# Nanobody replacements against a bacterial STAS domain-containing protein

The target is a STAS domain-containing protein from bacteria.

Target sequence: MSTESIPVTVNGKVAIVTAPSYVNEKSAEAISEECSGLITDGVSLILIDMKECRMVNSVGVAIIIEIIEVLDEQGGSLGFCSLSETIAKTFQIMGLKELAGMYSDQEEALAALAAA

Starting nanobody, numbered sequentially along the chain: QVQLQESGGGTVQPGGSLKLSCSAAPEYASRLVIVGWFRQAPGQEREFVAGIIWSSGLTYYADSVKGRFTISRDNAMNAVYLQMNSVKAEDTAVYYCAALLWPEDPDDPELYLYWGQGTQVTVSS

Structure prediction before any mutation:
């Protein structure tokens, strides 16, 4: 049984978490576990890179919203970058545009998160 | 199709309060993931207002309504409420209840997002 791999890199104060091709219950829980570890380690700025993500489902979205709210309550910030048009519309419909920054690429996102 | 019924819309003065209600048919109770409110003013796209994650009870809000609106639920009634306080002219819109349900197939990437018929809220001086 394969374990979902969630790549994480750090650029300055921002941890960059790369979402897999499908964000569902299993993979969103893996992202949540990774984000929880980062938060425990004192990271307050998390960027979820969506460049590889092609699909999301309802449970995956709900878990992502919970991650956003946990980070916000602790004074941090979560953003997304490189969303496909379909995923960006999905996130907008589900209210995520109101909860987190959405950027065209990592460069734009890192600049925005560093200035905050 | 999921059937959602909104009620509670009407006319309210600026600074006033109004409570919207939304109920889902009982057969969908076990599948609820997120229930929330959206609104659409004339000539604009439908926009998110507030949501509640069914499993945890966690609530989240659009910045434009934070501190003024409160979403709540009654699990026994499969009902969700939007308490609108300190209303402003820009809150005038048709308010839609929306429900996001568990996929029937856990690997199904489709969003099962369903809408009510809408209830008009008009803020007038």
């Amino acid at each position: 049984m394969s374990t979902e791999s969630i790549p994480v890199t750090v650029n300055g104060k921002v941890a960059i978490v790369t979402a897999p091709s499908y964000v569902n219950e299993k993979s969103a829980e893996a992202i949540s576990e990774e984000c929880s570890g980062l938060i425990t380690d004192g990271v307050s700025l998390i960027l979820i890179d969506m460049k590889e993500c092609r699909m999301v489902n309802s449970v995956g979205v709900a878990i992502i919203i919970e991650i956003i709210e946990v980070l916000d309550e602790q004074g941090g910030s979560l953003g997304f970058c490189s969303l496909s048009e379909t995923i960006a519309k999905t996130f907008q419909i589900m209210g995520l545009k109101e909860l987190a920054g959405m950027y065209s690429d990592q460069e734009e996102a890192l600049a925005a998160l560093a200035a905050a | 199709q999921v059937q959602l019924q909104e009620s509670g819309g009407g006319t309210v003065q600026p600074g006033g309060s109004l409570k919207l209600s939304c109920s889902a048919a009982p057969e969908y109770a076990s599948r609820l993931v997120i229930v929330g409110w959206f609104r659409q003013a004339p000539g604009q796209e439908r926009e998110f207002v507030a949501g509640i994650i069914w499993s945890s009870g966690l609530t989240y809000y659009a910045d434009s309504v934070k501190g003024r609106f409160t979403i709540s639920r009654d699990n026994a009634m499969n009902a969700v409420y939007l308490q609108m306080n300190s209303v402003k002219a820009e809150d005038t819109a048709v308010y839609y209840c929306a429900a996001l349900l568990w996929p029937e197939d856990p690997d199904d990437p489709e969003l099962y997002l369903y809408w009510g018929q809408g209830t008009q809220v008009t803020v007038s001086s």

All structures and changes in binding described here are computed predictions, and none has been checked by experiment.

## Trial 1: S56->G and L111->V

Problem: What happens when the binder gets smaller residues in CDR2 and CDR3, through S56->G and L111->V?

Solution: By the model, this variant is less likely to bind than the starting design, which stays. Glycine cannot keep serine's hydrogen bond to target E66. L111 lies against target N57, S58 and T90, whereas valine meets V56 and N57. Either change could be responsible.

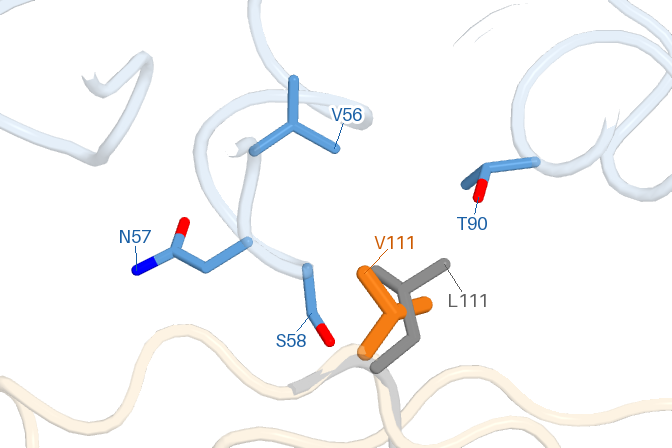
L111->V beside target V56, N57, S58 and T90, with the old side chain gray, the new one orange and the target blue. These views use one predicted model apiece and draw its polar contacts as dashes; the text follows the consensus of the predictions, so the two can differ.

## Trial 2: L113->F

Problem: How does the starting design take an aromatic ring in CDR3, L113->F?

Solution: The model rates it far less likely to bind, so the replacement is dropped. L113 rests on target M94, but the variant has no reliably predicted pose. Phenylalanine often pairs well with methionine, and the contacts offer no explanation.

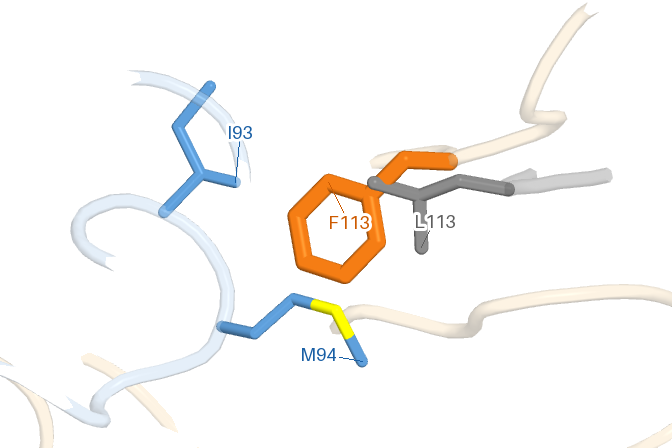
L113->F near target I93 and M94.

## Trial 3: L111->I

Problem: Does side-chain shape matter when size stays constant, as in the binder's L111->I?

Solution: Binding becomes less likely, by the model, and leucine stays. Isoleucine keeps target N57 and T90 but exchanges S58 for V56. Elsewhere, binder Y60 loses its hydrogen bond to the backbone of target M94. Branching nearer the backbone may seat the loop differently.

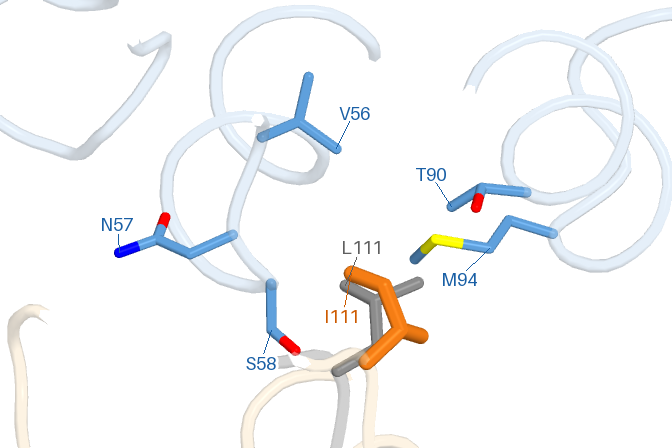
L111->I among target V56, N57, S58, T90 and M94.

## Trial 4: L111->H

Problem: What does a polar ring, L111->H, do at the same position?

Solution: This variant is less likely to bind in the model and is set aside. Histidine hydrogen-bonds to the backbone of target V56 and touches V56, N57, T90 and M94. Like valine and isoleucine, however, it gives up S58, suggesting that leucine's particular fit matters more than added contacts.

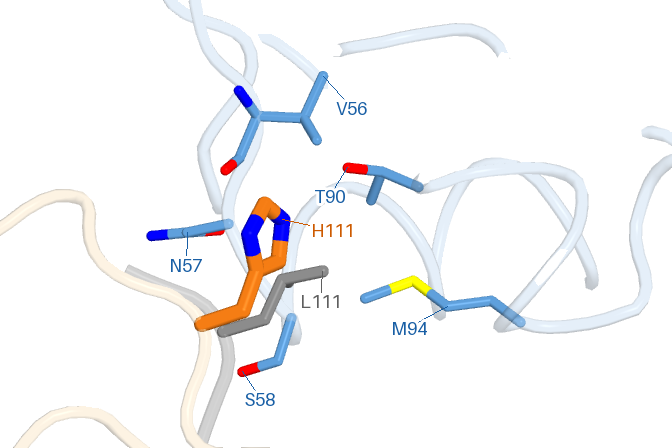
L111->H with target V56, N57, S58, T90 and M94.

## Trial 5: T59->S and W102->Y

Problem: What follows from two conservative replacements, T59->S in CDR2 and W102->Y in CDR3?

Solution: The pair leaves the nanobody far less likely to bind, by the model, and neither is kept. Binder T59 only grazes target E69, while W102 lies against target E25 and V59. Losing tryptophan's broad ring could matter, but the variant cannot be placed with confidence and the two effects cannot be separated.

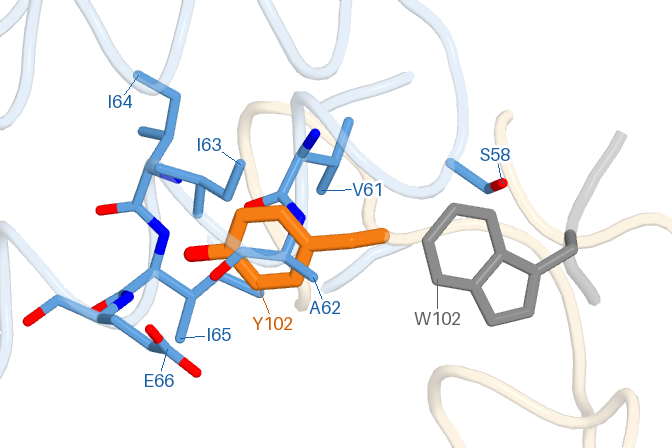
W102->Y laid onto the earlier design's pose, near target S58 and V61 through E66.

## Trial 6: S56->R, P109->D and L113->F

Problem: How does the binder respond to S56->R in CDR2 together with P109->D and L113->F in CDR3?

Solution: The model finds it more likely to bind, and it becomes the best design so far, with all three replacements. Position 56 trades its hydrogen bond with target E66 for a salt bridge to E73, plus packing and a backbone hydrogen bond at E69. Where proline touched target M55, D109 hydrogen-bonds to Y22. F113 rests on M94, as leucine did.

The pose shifts too, with binder V33 and I34 moving onto target I65. A positive charge plausibly suits this acidic stretch of helix, though the trial cannot assign credit.

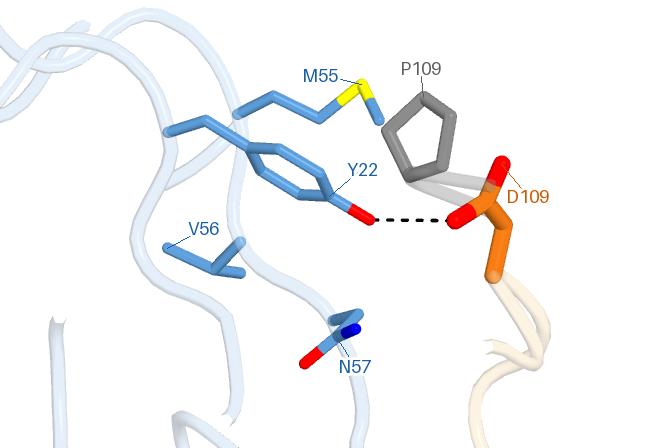
P109->D near target Y22, M55, V56 and N57.

## Trial 7: R56->H and D108->Y

Problem: What do rings at these CDR2 and CDR3 positions, R56->H and D108->Y, bring?

Solution: Against the best design so far, the variant is far less likely to bind, by the model, and is discarded. Histidine, shorter and mostly neutral, touches target A62 instead of E69 and E73. Binder G57 and L58 also lose their backbone hydrogen bonds to E69. D108 only brushed target N57, and tyrosine finds no lasting partner. The disrupted CDR2 contacts are a plausible cause, though D108->Y may contribute.

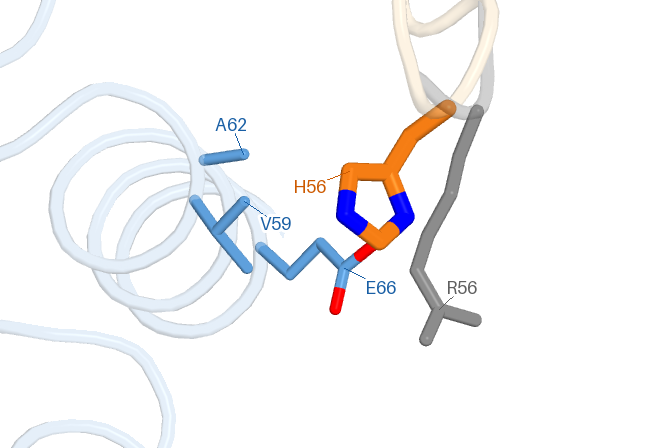
R56->H near target V59, A62 and E66, with the old binder laid onto the new pose.

## Trial 8: R56->S

Problem: What happens when R56->S alone restores the binder's original serine?

Solution: The model makes binding less likely, so arginine stays. Serine hydrogen-bonds to target E69 but offers no salt bridge to E73, and binder I53 loses touch with E69 and L99. Binder Y60 regains its bond to the M94 backbone, evidently without compensating. This isolates a benefit of arginine, probably its reach and charge.

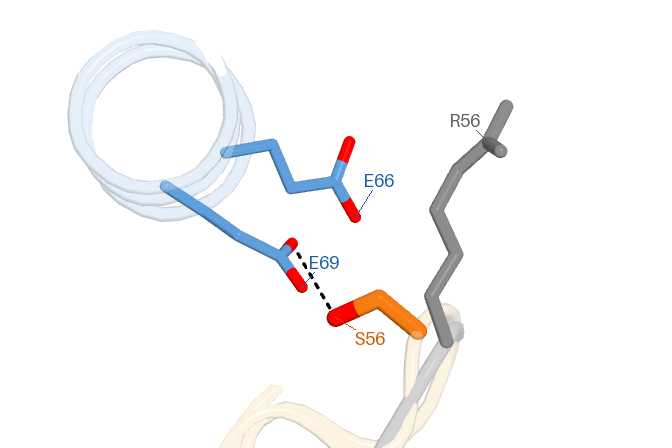
R56->S near target E66 and E69, with the old binder laid onto the new pose.

## Trial 9: S55->Y

Problem: How does a large aromatic residue fare next door in CDR2, with S55->Y?

Solution: The nanobody is far less likely to bind, by the model, and S55 is retained. Serine skims target E66 and E69, while tyrosine makes only faint contact with V59, A62 and I63. The pose changes, taking binder V33 and I34 off target I65. The ring may be too bulky for the previous arrangement.

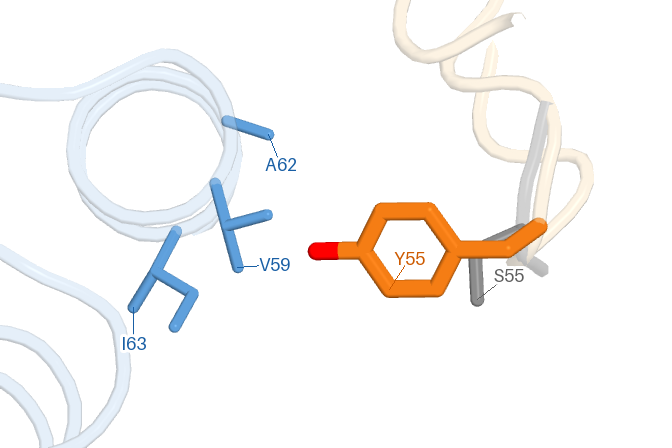
S55->Y near target V59, A62 and I63, with the old binder laid onto the new pose.

## Trial 10: F113->L

Problem: What does returning to leucine in CDR3, F113->L, do in the current design?

Solution: In the model, the reversal is less likely to bind, so F113 remains. Phenylalanine lies on target M94, whereas leucine now just grazes I93. Binder S55 gains a hydrogen bond to E69, apparently too little to compensate. Since L113->F hurt the starting design, the ring's value seems to depend on the accompanying replacements and shifted pose.

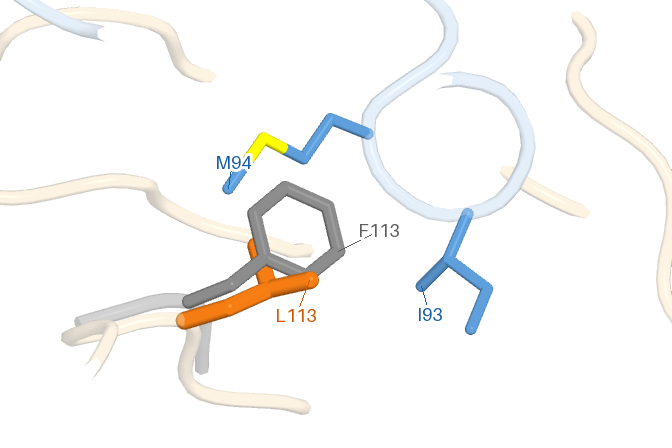
F113->L beside target I93 and M94.

## Trial 11: R56->S, W102->A and L111->V

Problem: What comes of trimming three binder side chains with R56->S, W102->A and L111->V?

Solution: This combination is less likely to bind, by the model, and none of it carries forward. Serine swaps the target's E69 and E73 for a hydrogen bond to E66. W102 covers target V59, A62, I63 and E66, while alanine scarcely reaches V59. Valine meets V56 and N57 in place of leucine's light contacts with S58, T90 and M94, and the pose shifts. R56->S is unfavorable by itself, so the others' share is unclear.

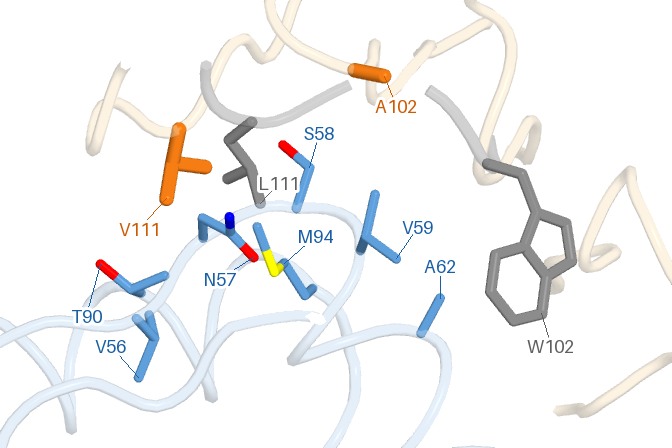
L111->V and W102->A with target V56, N57, S58, V59, A62, T90 and M94.

## Trial 12: L100->F

Problem: What is the effect of a larger hydrophobic residue early in CDR3, L100->F?

Solution: By the model, the variant is far more likely to bind, making it the best design so far. Leucine touches only target M94. Phenylalanine keeps that contact and extends to S58, V61, A62 and I65, while binder P106 gains a backbone hydrogen bond to target N57. The ring appears to fill a largely nonpolar space between two helices that leucine leaves partly empty.

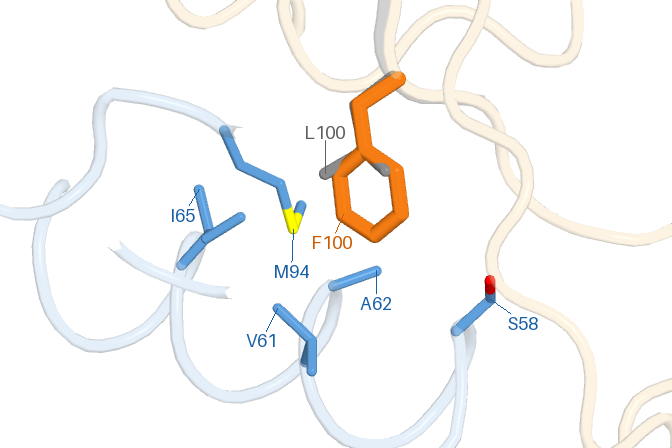
L100->F among target S58, V61, A62, I65 and M94.

## Trial 13: I53->V and R56->K

Problem: How do two conservative CDR2 replacements, I53->V and R56->K, play out?

Solution: Together they make binding more likely, by the model, and both join the best design so far. Valine keeps isoleucine's contacts with target I65, E69 and L99. Lysine preserves the E73 salt bridge and the backbone hydrogen bond to E69. Binder L58 newly reaches target L99, perhaps reflecting a snugger loop, but neither replacement can be credited alone.

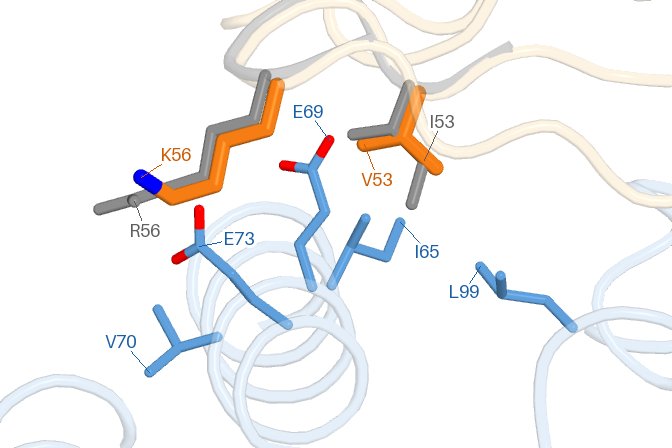
R56->K and I53->V with target I65, E69, V70, E73 and L99.

## Trial 14: S55->R and F113->Y

Problem: What happens with another positive charge in CDR2, S55->R, and a hydroxyl in CDR3, F113->Y?

Solution: The model judges the pair far less likely to bind, and both are dropped. Arginine turns serine's faint contact with target E66 into a salt bridge, and tyrosine still rests on M94. Binder P106 loses its contact with target E25. These changes hardly explain so large a decline, although bulk at 55 or a poorly placed hydroxyl could contribute.

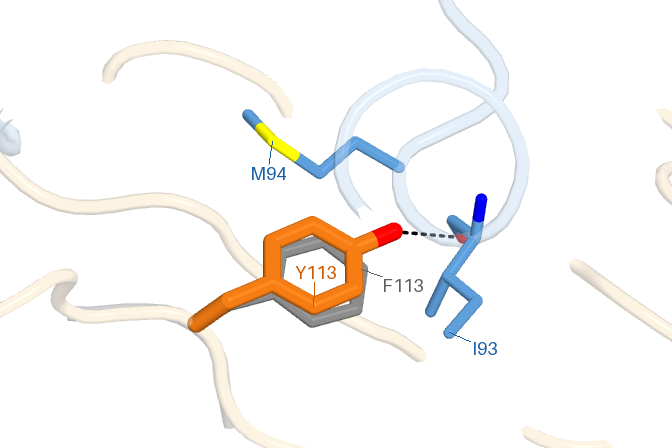
F113->Y next to target I93 and M94.

## Trial 15: Y60->D

Problem: How does swapping a CDR2 ring for a short acid, Y60->D, affect the binder?

Solution: Binding is far less likely, by the model, so tyrosine stays. Y60 lies against target E98 and L99, while the variant yields no dependable pose. Aspartate would presumably remove that packing and put a negative charge near the acidic E98.

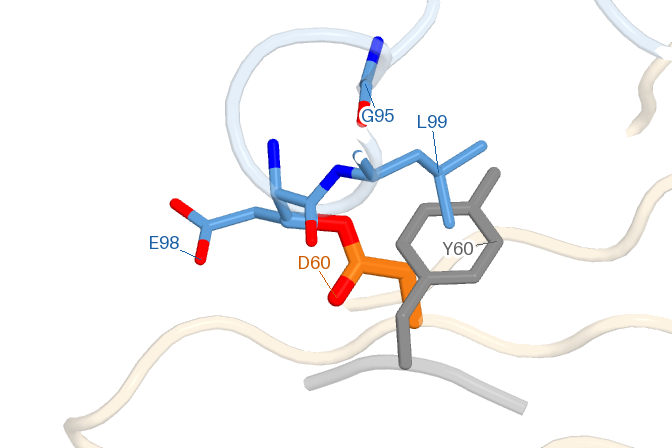
Y60->D near target G95, E98 and L99.

## Trial 16: K56->S and F100->L

Problem: What results from restoring two of the binder's starting residues, K56->S and F100->L?

Solution: This variant comes out far less likely to bind in the model and is not adopted. Serine loses target E69 and E73, merely brushing E66. Leucine keeps S58 and M94 but not V61, A62 or I65. The pose shifts, and binder V33 and I34 leave target I65. Both losses probably count, in line with trials 8 and 12.

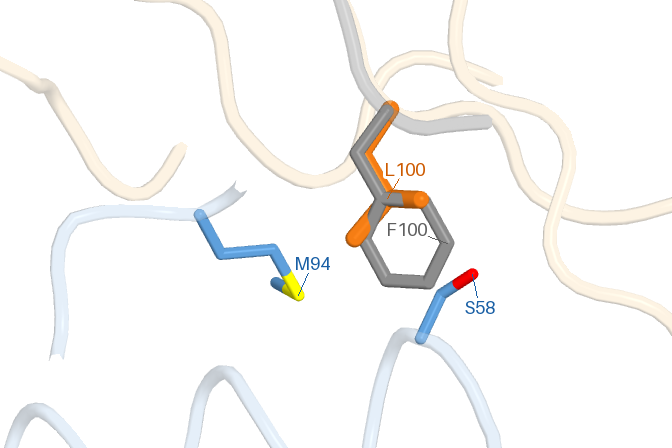
F100->L near target S58 and M94, with the old binder laid onto the new pose.

## Trial 17: L58->N

Problem: What does a polar side chain of similar size, L58->N, do in CDR2?

Solution: By the model, it makes the nanobody far less likely to bind, and leucine is kept. Binder L58 touches target E69, D72 and L99 and forms a backbone hydrogen bond to E69. Asparagine retains only the packing against E69. New contacts from binder S55 to target E69 and from W102 to V59 do not make up for it, suggesting that this spot needs a hydrophobic side chain.

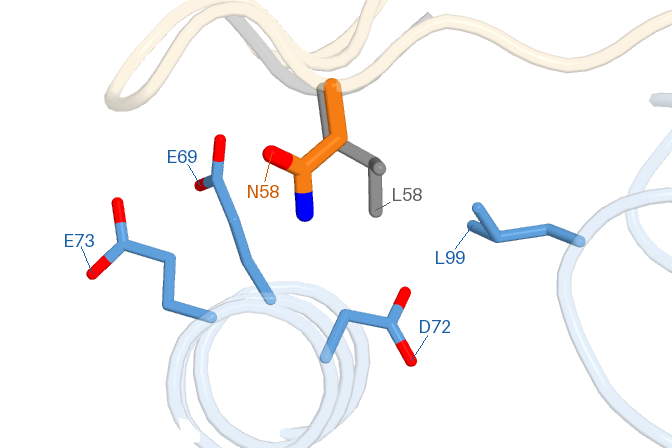
L58->N with target E69, D72, E73 and L99.

## What this target wants from a binder

The best design overall comes from trial 13 and carries I53->V, S56->K, L100->F, P109->D and L113->F. By the model, it is far more likely to bind than the starting design, and its interface is predicted with confidence.

Final sequence: QVQLQESGGGTVQPGGSLKLSCSAAPEYASRLVIVGWFRQAPGQEREFVAGIVWSKGLTYYADSVKGRFTISRDNAMNAVYLQMNSVKAEDTAVYYCAAFLWPEDPDDDELYFYWGQGTQVTVSS

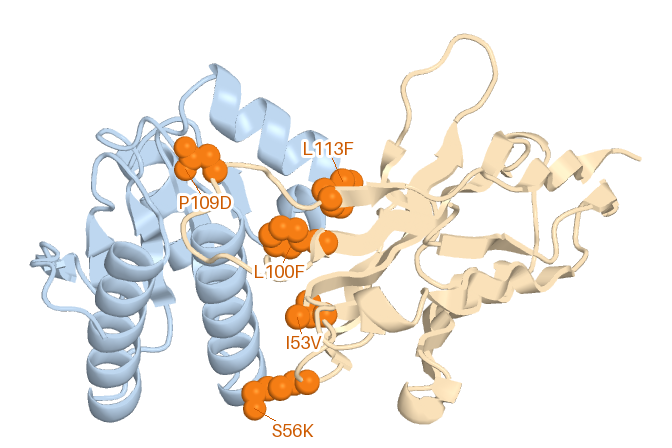
The whole final complex, with the target pale blue, the binder pale orange and the side chains that differ from the start as orange spheres.

The predictions favor hydrophobic coverage of the target's V61, A62, I65 and M94. Phenylalanine at binder position 100 gives the clearest single gain, with V33, I34 and V53 also resting on I65. W102 covers target A62, I63 and E66, and framework F38 and F48 lie around G95. Phenylalanine suits position 113 against M94, but only in the later design.

Along the target's acidic edge, the predictions favor lysine or arginine at binder position 56 to reach E73, with the backbone of residues 56 to 58 bonding to E69. Binder L58 and Y60 supply packing against target L99.

They disfavor asparagine at 58, aspartate at 60, serine at 56 in the shifted pose, and the alternatives tried for L111. Position 55 seems best left small: both variants with a large residue there fare much worse in the model, even the one that adds a salt bridge.